# Side-chain changes in an antibody Fv against a streptococcal XRE regulator

The site on this Streptococcus XRE family transcriptional regulator poses a problem of mixed chemistry. Its helices and loops place nonpolar side chains beside charged groups and exposed backbone, so a binder must cover the greasy surface while compensating polar atoms for the water they lose. All structures here are model-generated, and the effects on binding are predicted by scoring those interfaces, not measured.

Target sequence: MTKTAPNRIKALRKEAGLTQQALADHLGLNRQAISSWERGVNSLRVDHAEKVGQFFRVSAGYVLGLTMDKTDHGLRKR

Starting Fv: VH: QVQLVQSGAEVKKPGASVKVSCKASGYTFTSYYMQWVRQAPGQGLEWMGEINPSSGYTEYTENFKDRVTMTRDTSTSTVYMELSSLRSEDTAVYYCARLLPVVGFKSTEEVWGQGTLVTVSS VL: DIQMTQSPSSLSASVGDRVTITCGASENVYKLLNWYQQKPGKAPKLLIYGASNLEDGVPSRFSGSGSGTDFTLTISSLQPEDFATYYCQNNLPGYTTFGQGTKVEIK

In silico complex, binder last:
Amino acid sequence: MTKTAPNRIKALRKEAGLTQQALADHLGLNRQAISSWERGVNSLRVDHAEKVGQFFRVSAGYVLGLTMDKTDHGLRKR
Amino acid sequence: QVQLVQSGAEVKKPGASVKVSCKASGYTFTSYYMQWVRQAPGQGLEWMGEINPSSGYTEYTENFKDRVTMTRDTSTSTVYMELSSLRSEDTAVYYCARLLPVVGFKSTEEVWGQGTLVTVSS
Amino acid sequence: DIQMTQSPSSLSASVGDRVTITCGASENVYKLLNWYQQKPGKAPKLLIYGASNLEDGVPSRFSGSGSGTDFTLTISSLQPEDFATYYCQNNLPGYTTFGQGTKVEIK
């Protein structure tokens, strides 16, 4: 499996001043999951992108790298 | 342009409920979270909770979670905040406000409603 | 819960003065801190988000700094229109809270 398309987790996390461990703790996830998504080793699923988006108040599409807008433009609600 | 227009002032008795509306216009309603903040006379700001209009996800502060319900109607671009079991301490101006993402964002501003006075008196 | 404590509770200053308001959090809030201005009878207005980012349309005399638990709002040269109450807000999801406010009075 090749690396997946870039996502915005690392950029969002660093801009907010969080370590990978801090973000993982607030999301109820393992730090290694955050690390693997940031390194592009594992695919970021939509449900996890939604969890990250809820924390940063951005759309899942923005987290996944599908839009340049930080808001939920063009993604349908769940 | 971008506006949040709230429903009018309300007078309620203790034990009743109040439902305040906040109608958004001038932007894509589902693109931004909405928060509710209240301010009792002469007091500071008190955060009550937030709603994601896209998914309906809500988060409430501990003080209110047993008495507050936030909902939205995407067809009318309106958010509602309902507070039950009213007490005199709930007398306040209630604001809705469009939230921005927690990290930097260009060319978008946070917008507040005009406020709704809710008076609770026997 | 995360307590947000502002200092001072109020101050009086002259036009042109440099004004500094601090906000302390009881726990780490990273850079997730906002500053608001509120004038009597008006809704609050966001000035600073993410500890140091100036909201569009806010004069450059306003600045914010800090991370973790200690934050500062600075007005480099106080203007007559800056007479208001200022609030910090912890914006960490699940823990959002306002500070108690700092009233700035113009002499």

Binder residues are labelled HC (heavy chain) or LC (light chain), and residues without a chain label belong to the target. Numbering is sequential along each chain and follows no antibody scheme.

## 1. HC Y33H

HC Y33, in CDR-H1, rests against target R57. In this binder, HC Y33H is predicted to boost binding, and the change is carried forward.

Histidine keeps the R57 contact. Elsewhere, HC N52 gains a hydrogen bond to Q54 and HC V103 reaches L12, while the HC G104 backbone loses its bond to K70. The smaller ring may let neighboring loops settle more favorably.

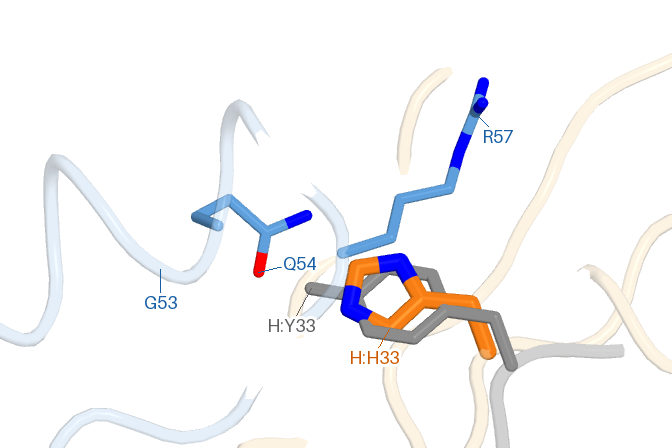
HC Y33H with target G53, Q54 and R57, showing the old side chain in gray, the new one in orange and target residues in blue. In every panel, a dashed line is a polar contact in that particular model; the text goes by what most predictions agree on, which may be fewer bonds.

## 2. HC T108S

HC T108, in CDR-H3, makes no lasting contact with the target. The prediction suggests that HC T108S leaves the binder about as potent as the best design so far, and it is not kept.

Serine is equally uninvolved, so the lost methyl group probably matters little. The bond from HC G104 to K70 returns without evident benefit.

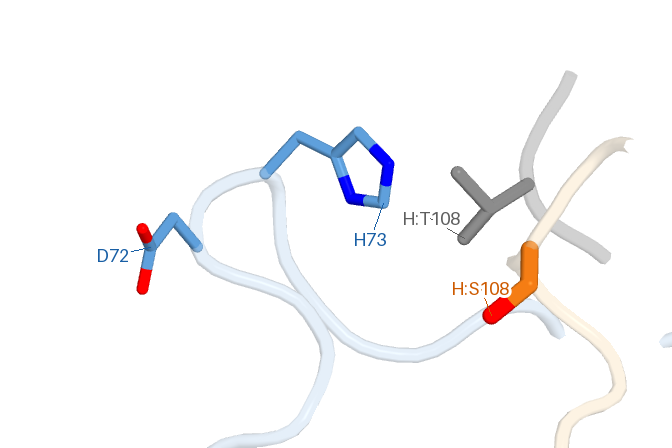
HC T108S with target D72 and H73.

## 3. HC Y32F

HC Y32F removes the hydroxyl from a CDR-H1 ring that has no consistent target contact in the best design so far. The mutant's computed binding is on par with that design's, and the change is set aside.

The new phenylalanine and HC F105 both meet T71, HC S54 touches H73, and HC G104 bonds to K70, but HC V103 leaves L12. These rearrangements may offset one another.

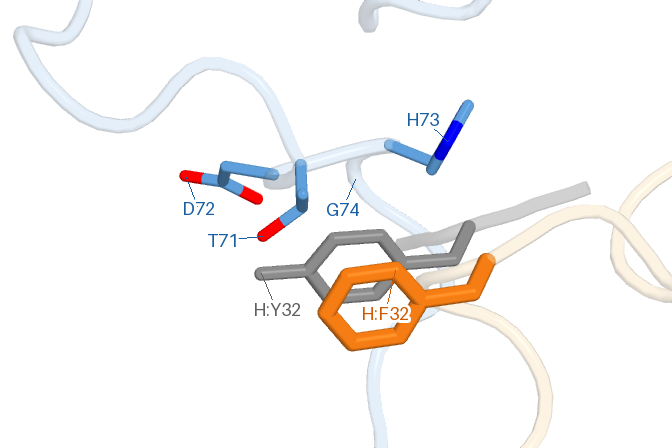
HC Y32F with target T71, D72, H73 and G74.

## 4. HC T28Y + HC L100W + LC L32P

HC T28 in CDR-H1 has no stable target partner, HC L100 in CDR-H3 grazes R57, and LC L32 in CDR-L1 lies against A16. The HC T28Y + HC L100W + LC L32P mutant is modelled to engage the target less strongly than the best design so far and is dropped.

The new tyrosine only brushes K77, the tryptophan only brushes R57, and the proline retains A16. HC P101, LC N91 and LC P93 add contacts with R57, but LC Y30 and LC L92 both let go of H26. That loss may explain the decline, though no single change can be blamed.

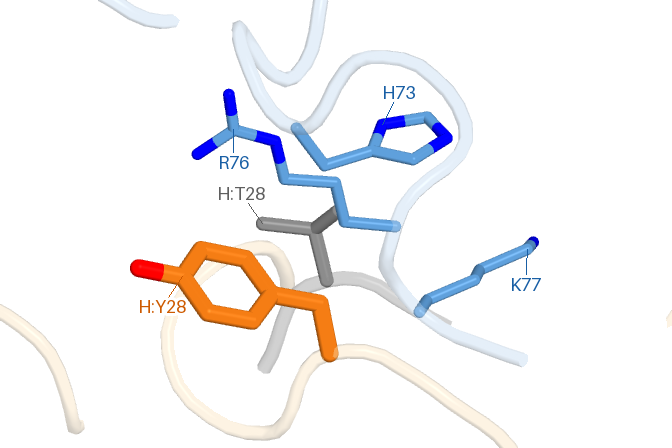
HC T28Y with target H73, R76 and K77.

## 5. HC S55T

HC S55, in CDR-H2, makes only glancing contact with Q54. HC S55T is not expected to alter binding appreciably, so serine stays.

Threonine remains just as marginal, and its added methyl group apparently finds little to cover.

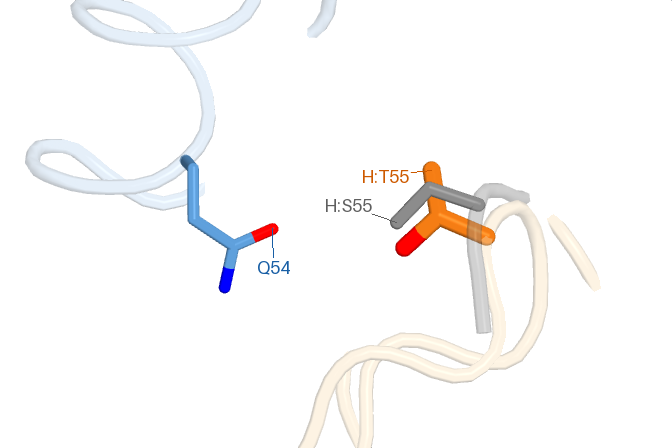
HC S55T with target Q54.

## 6. HC E50I + LC K31P + LC L32P

HC E50, in CDR-H2, forms a salt bridge with R57. In CDR-L1, LC K31 lies along A16 and G17 with a main-chain hydrogen bond to the A16 backbone, and LC L32 also touches A16. HC E50I + LC K31P + LC L32P is predicted to render the binder far less potent than the best design so far and is discarded.

The mutant cannot be placed reliably on the target, so its contacts are unknown. Isoleucine cannot pair with arginine's charge, and proline restricts the backbone and lacks an amide hydrogen to donate. Any of these effects could contribute.

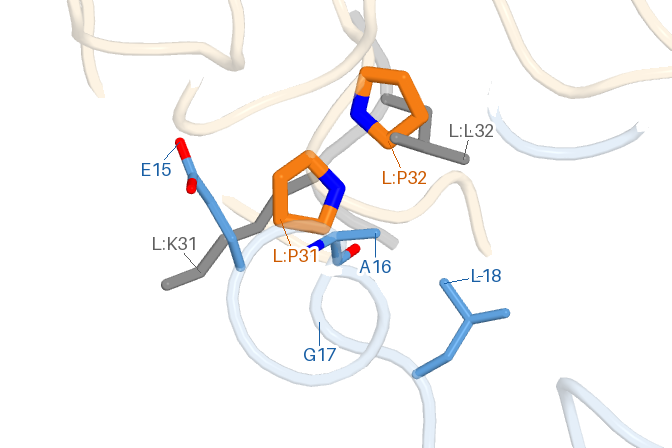
LC K31P + LC L32P, laid onto the earlier design's pose, with target E15, A16, G17 and L18.

## 7. HC S54Y

HC S54Y places a large ring in CDR-H2, where serine has no persistent target contact. The mutant's predicted binding is stronger than that of the best design so far, and the change is kept.

Tyrosine lies against H73. It probably spans a gap that serine cannot, offering a flat surface suited to the imidazole ring.

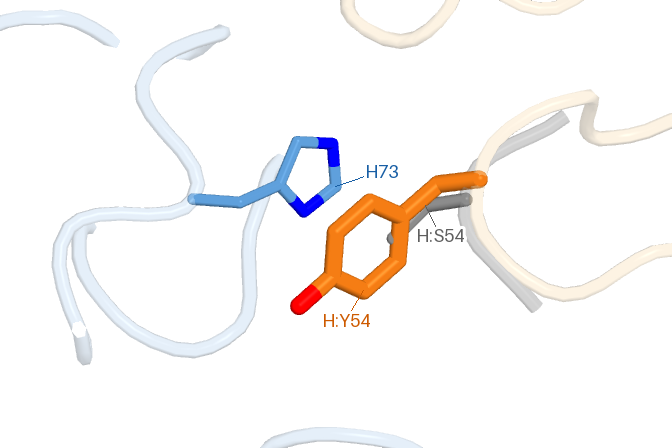
HC S54Y with target H73.

## 8. HC Y57Q

HC Y57, in CDR-H2, leans on Q54. In the model, the HC Y57Q mutant engages the target about as strongly as the best design so far, and tyrosine is retained.

Glutamine also meets Q54, which suggests that this contact does not require an aromatic ring.

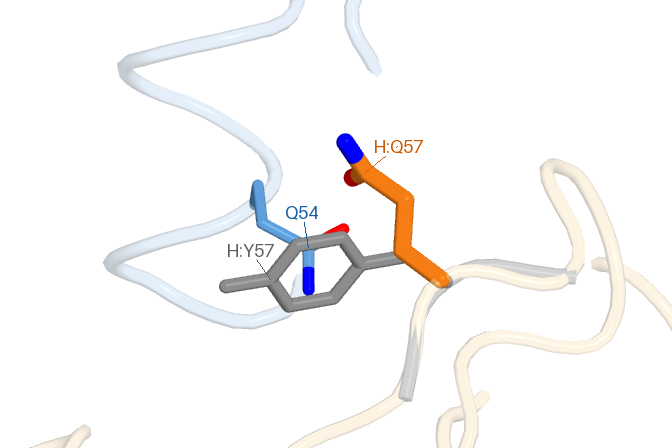
HC Y57Q with target Q54.

## 9. LC L92Y

LC L92, in CDR-L3, sits against H26 and F55. In this binder, LC L92Y reduces predicted binding and is not adopted.

Tyrosine keeps F55 but loses H26, and LC Y30 loses both its packing and its hydrogen bond with H26. The larger ring may crowd a space that leucine fits.

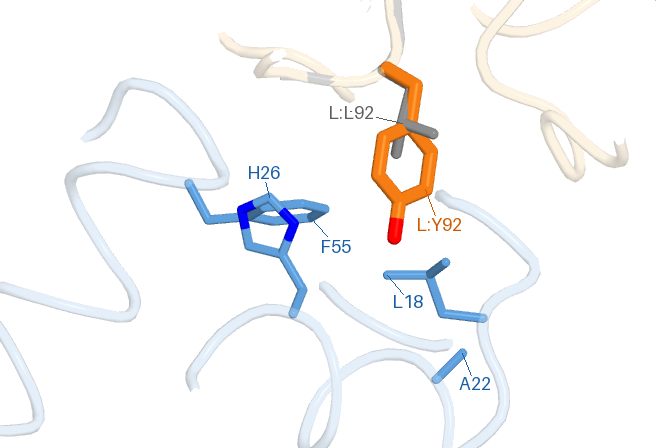
LC L92Y with target L18, A22, H26 and F55.

## 10. HC V102I

HC V102, in CDR-H3, contacts F56 and R57, and its backbone hydrogen-bonds to that of F56. HC V102I is expected to leave the binder about as potent as the best design so far, so valine stays.

Isoleucine preserves the bond and the F56 packing but gives up R57. The backbone pairing seems to accommodate either beta-branched side chain.

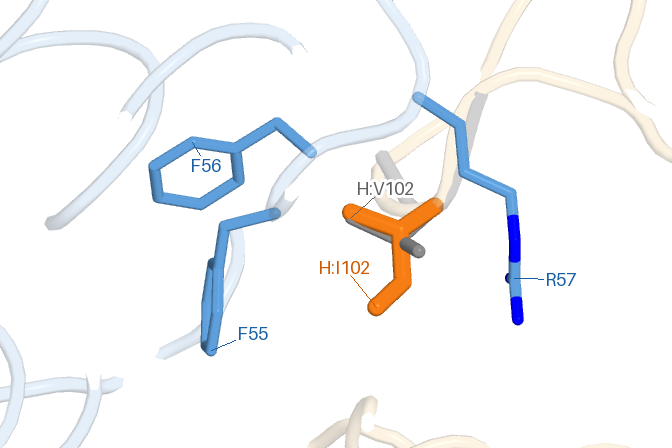
HC V102I with target F55, F56 and R57.

## 11. HC V103N

HC V103N puts a polar amide in place of a CDR-H3 valine that touches E15 and A16. The mutant's computed binding is stronger than that of the best design so far, and the change is carried forward.

Asparagine stays against E15, leaves A16 and hydrogen-bonds to the L12 backbone. It probably satisfies a main-chain polar group, which valine's side chain cannot do.

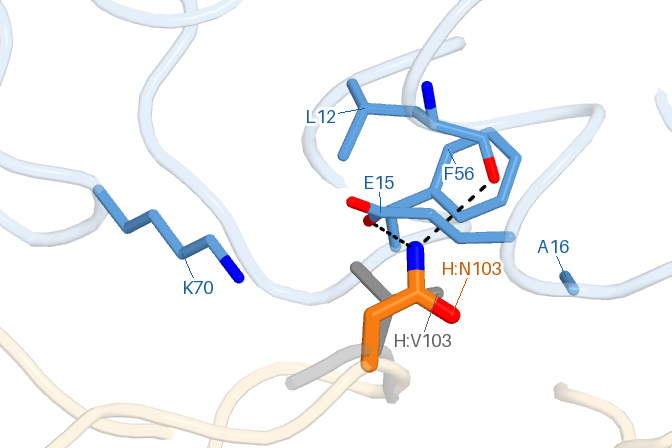
HC V103N with target L12, E15, A16, F56 and K70.

## 12. HC P53A + HC F105N + HC T108D

HC F105, in CDR-H3, covers K70 and T71, whereas HC P53 in CDR-H2 and HC T108 in CDR-H3 have no regular target partners. The HC P53A + HC F105N + HC T108D mutant is predicted to engage the target more strongly than the best design so far, and all three changes are kept.

Asparagine retains only K70, and neither the alanine nor the aspartate forms a lasting contact, so the contacts do not explain the gain. A polar side chain may suit this charged target loop, or the binder's loops may relax, but the changes cannot be credited separately.

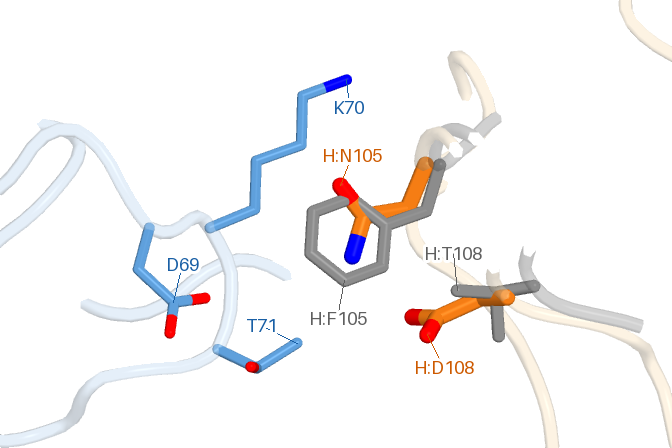
HC F105N + HC T108D with target D69, K70 and T71.

## 13. HC N52D + HC Y57F + LC L92R

In CDR-H2, HC N52 hydrogen-bonds to Q54 and HC Y57 rests on it, while LC L92 contacts H26 and F55. HC N52D + HC Y57F + LC L92R reduces modelled binding and is dropped.

Aspartate keeps the Q54 bond, and both new HC side chains lie against Q54. Arginine touches and bonds to H26 but leaves F55, and LC Y30 again loses H26. The resemblance to LC L92Y points toward the light-chain change, although the HC changes may contribute.

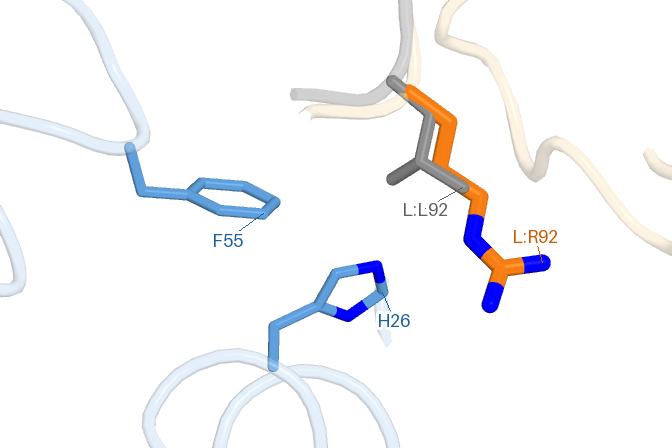
LC L92R with target H26 and F55.

## 14. HC Y57R + HC N105D + LC Y30K

HC Y57 touches Q54 and HC N105 touches K70. LC Y30, in CDR-L1, spreads over G17, L18, A22 and H26 and hydrogen-bonds to H26. HC Y57R + HC N105D + LC Y30K is expected to make the binder far less potent than the best design so far and is discarded.

No trustworthy bound arrangement emerges. The mutant removes two aromatic rings and introduces three charges, and this result alone cannot separate their effects.

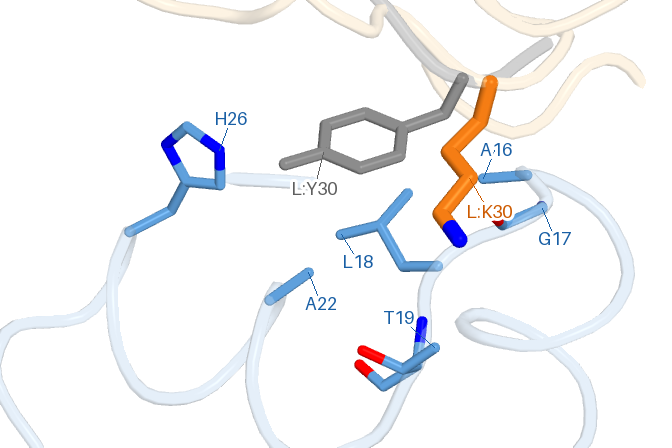
LC Y30K, laid onto the earlier design's pose, with target G17, L18, A22 and H26.

## 15. LC Y30K

LC Y30K alone replaces the ring covering G17, L18, A22 and H26 with a flexible, charged chain. The mutant's predicted binding is far weaker than that of the best design so far, so tyrosine stays.

Lysine reaches only G17 and L18, the binder shifts on the target, and LC K31 loses its packing with A16 and G17. The tyrosine probably holds CDR-L1 in place. Its loss could suffice to explain the preceding result, though that does not clear the two HC changes.

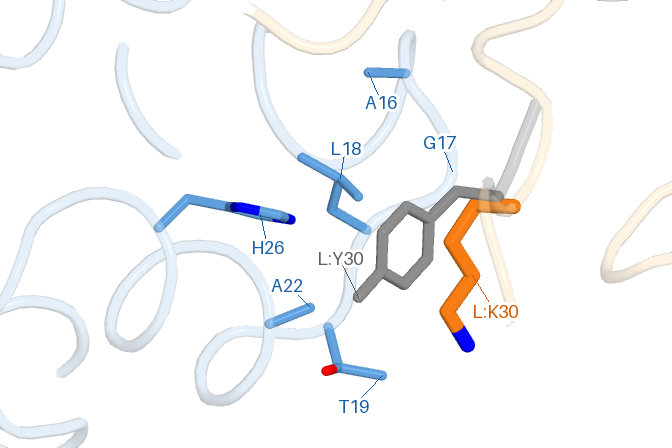
LC Y30K with target A16, G17, L18, A22 and H26.

## 16. HC Y54F

HC Y54F removes the hydroxyl from the CDR-H2 ring lying against H73. The mutant is computed to engage the target about as strongly as the best design so far and is not kept.

Phenylalanine retains H73 and also meets R76 and K77 without clear benefit. The earlier gain at this position therefore probably comes from the ring itself.

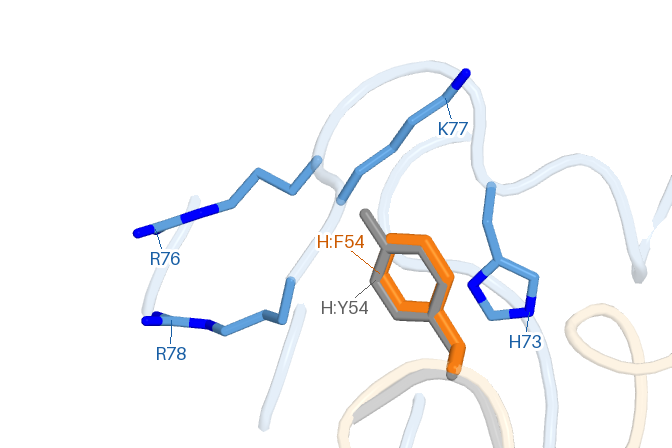
HC Y54F with target H73, R76, K77 and R78.

## 17. HC S31K

HC S31, in CDR-H1, touches T71 and hydrogen-bonds to its backbone. In this binder, HC S31K leaves predicted binding essentially unaltered, and serine is retained.

Lysine still touches T71 but trades the hydrogen bond for a salt bridge with D69. The exchange seems roughly even, perhaps because desolvating and ordering a lysine is costly.

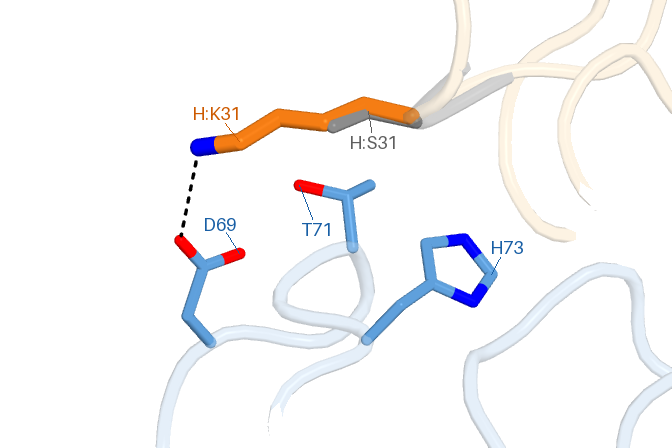
HC S31K with target D69, T71 and H73.

## 18. HC P101Q

HC P101, in CDR-H3, fits against V58 and K70. HC P101Q is predicted to render the binder far less potent than the best design so far and is dropped.

Glutamine keeps K70 and reaches R57 but loses V58. Proline probably provides both a nonpolar partner for V58 and a constrained backbone that positions HC V102 against F56.

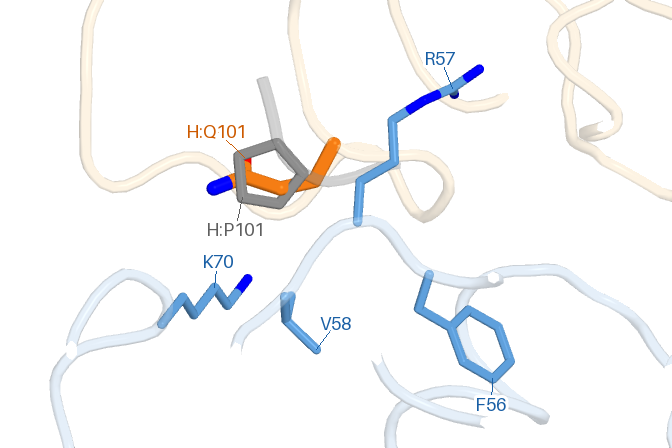
HC P101Q with target F56, R57, V58 and K70.

## The resulting design

The best design overall is mutant 12, which carries HC Y33H + HC P53A + HC S54Y + HC V103N + HC F105N + HC T108D and an unchanged light chain. Its predicted binding is far stronger than that of the starting Fv, and its interface is modelled with confidence.

Final Fv: VH: QVQLVQSGAEVKKPGASVKVSCKASGYTFTSYHMQWVRQAPGQGLEWMGEINAYSGYTEYTENFKDRVTMTRDTSTSTVYMELSSLRSEDTAVYYCARLLPVNGNKSDEEVWGQGTLVTVSS VL: DIQMTQSPSSLSASVGDRVTITCGASENVYKLLNWYQQKPGKAPKLLIYGASNLEDGVPSRFSGSGSGTDFTLTISSLQPEDFATYYCQNNLPGYTTFGQGTKVEIK

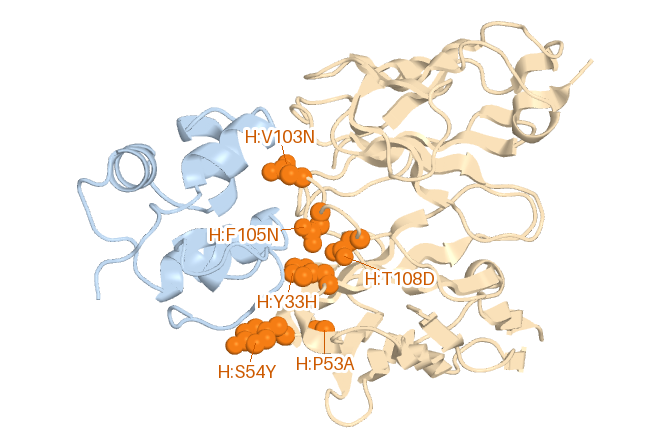
The whole final complex, with the target in pale blue, the binder in pale orange and side chains that differ from the start as orange spheres.

## What this target wants from a binder

The predictions favor tyrosine at LC 30 across the G17, L18, A22 and H26 patch, a moderately sized nonpolar leucine at LC 92 against H26 and F55, and a rigid proline at HC 101 against V58. The favored design also pairs HC E50 with R57 and makes backbone bonds from LC K31 to A16 and from HC V102 to F56, although no mutant isolates the worth of these interactions.

Predicted gains come from the smaller histidine ring at HC 33 beside R57, an aromatic ring at HC 54 against H73, and an amide at HC 103 that bonds to the L12 backbone. HC P53A + HC F105N + HC T108D is supported only as a set. The single changes tried at HC 31, 32, 55, 57, 102 and 108 are tolerated without benefit.

The predictions argue against flexible polar replacements for LC Y30 or HC P101, a bulkier side chain at LC 92 and, less certainly, prolines in CDR-L1. Above all, they favor keeping LC Y30 on H26, since every mutant seen to lose that contact is predicted to bind more weakly, whatever it gains elsewhere.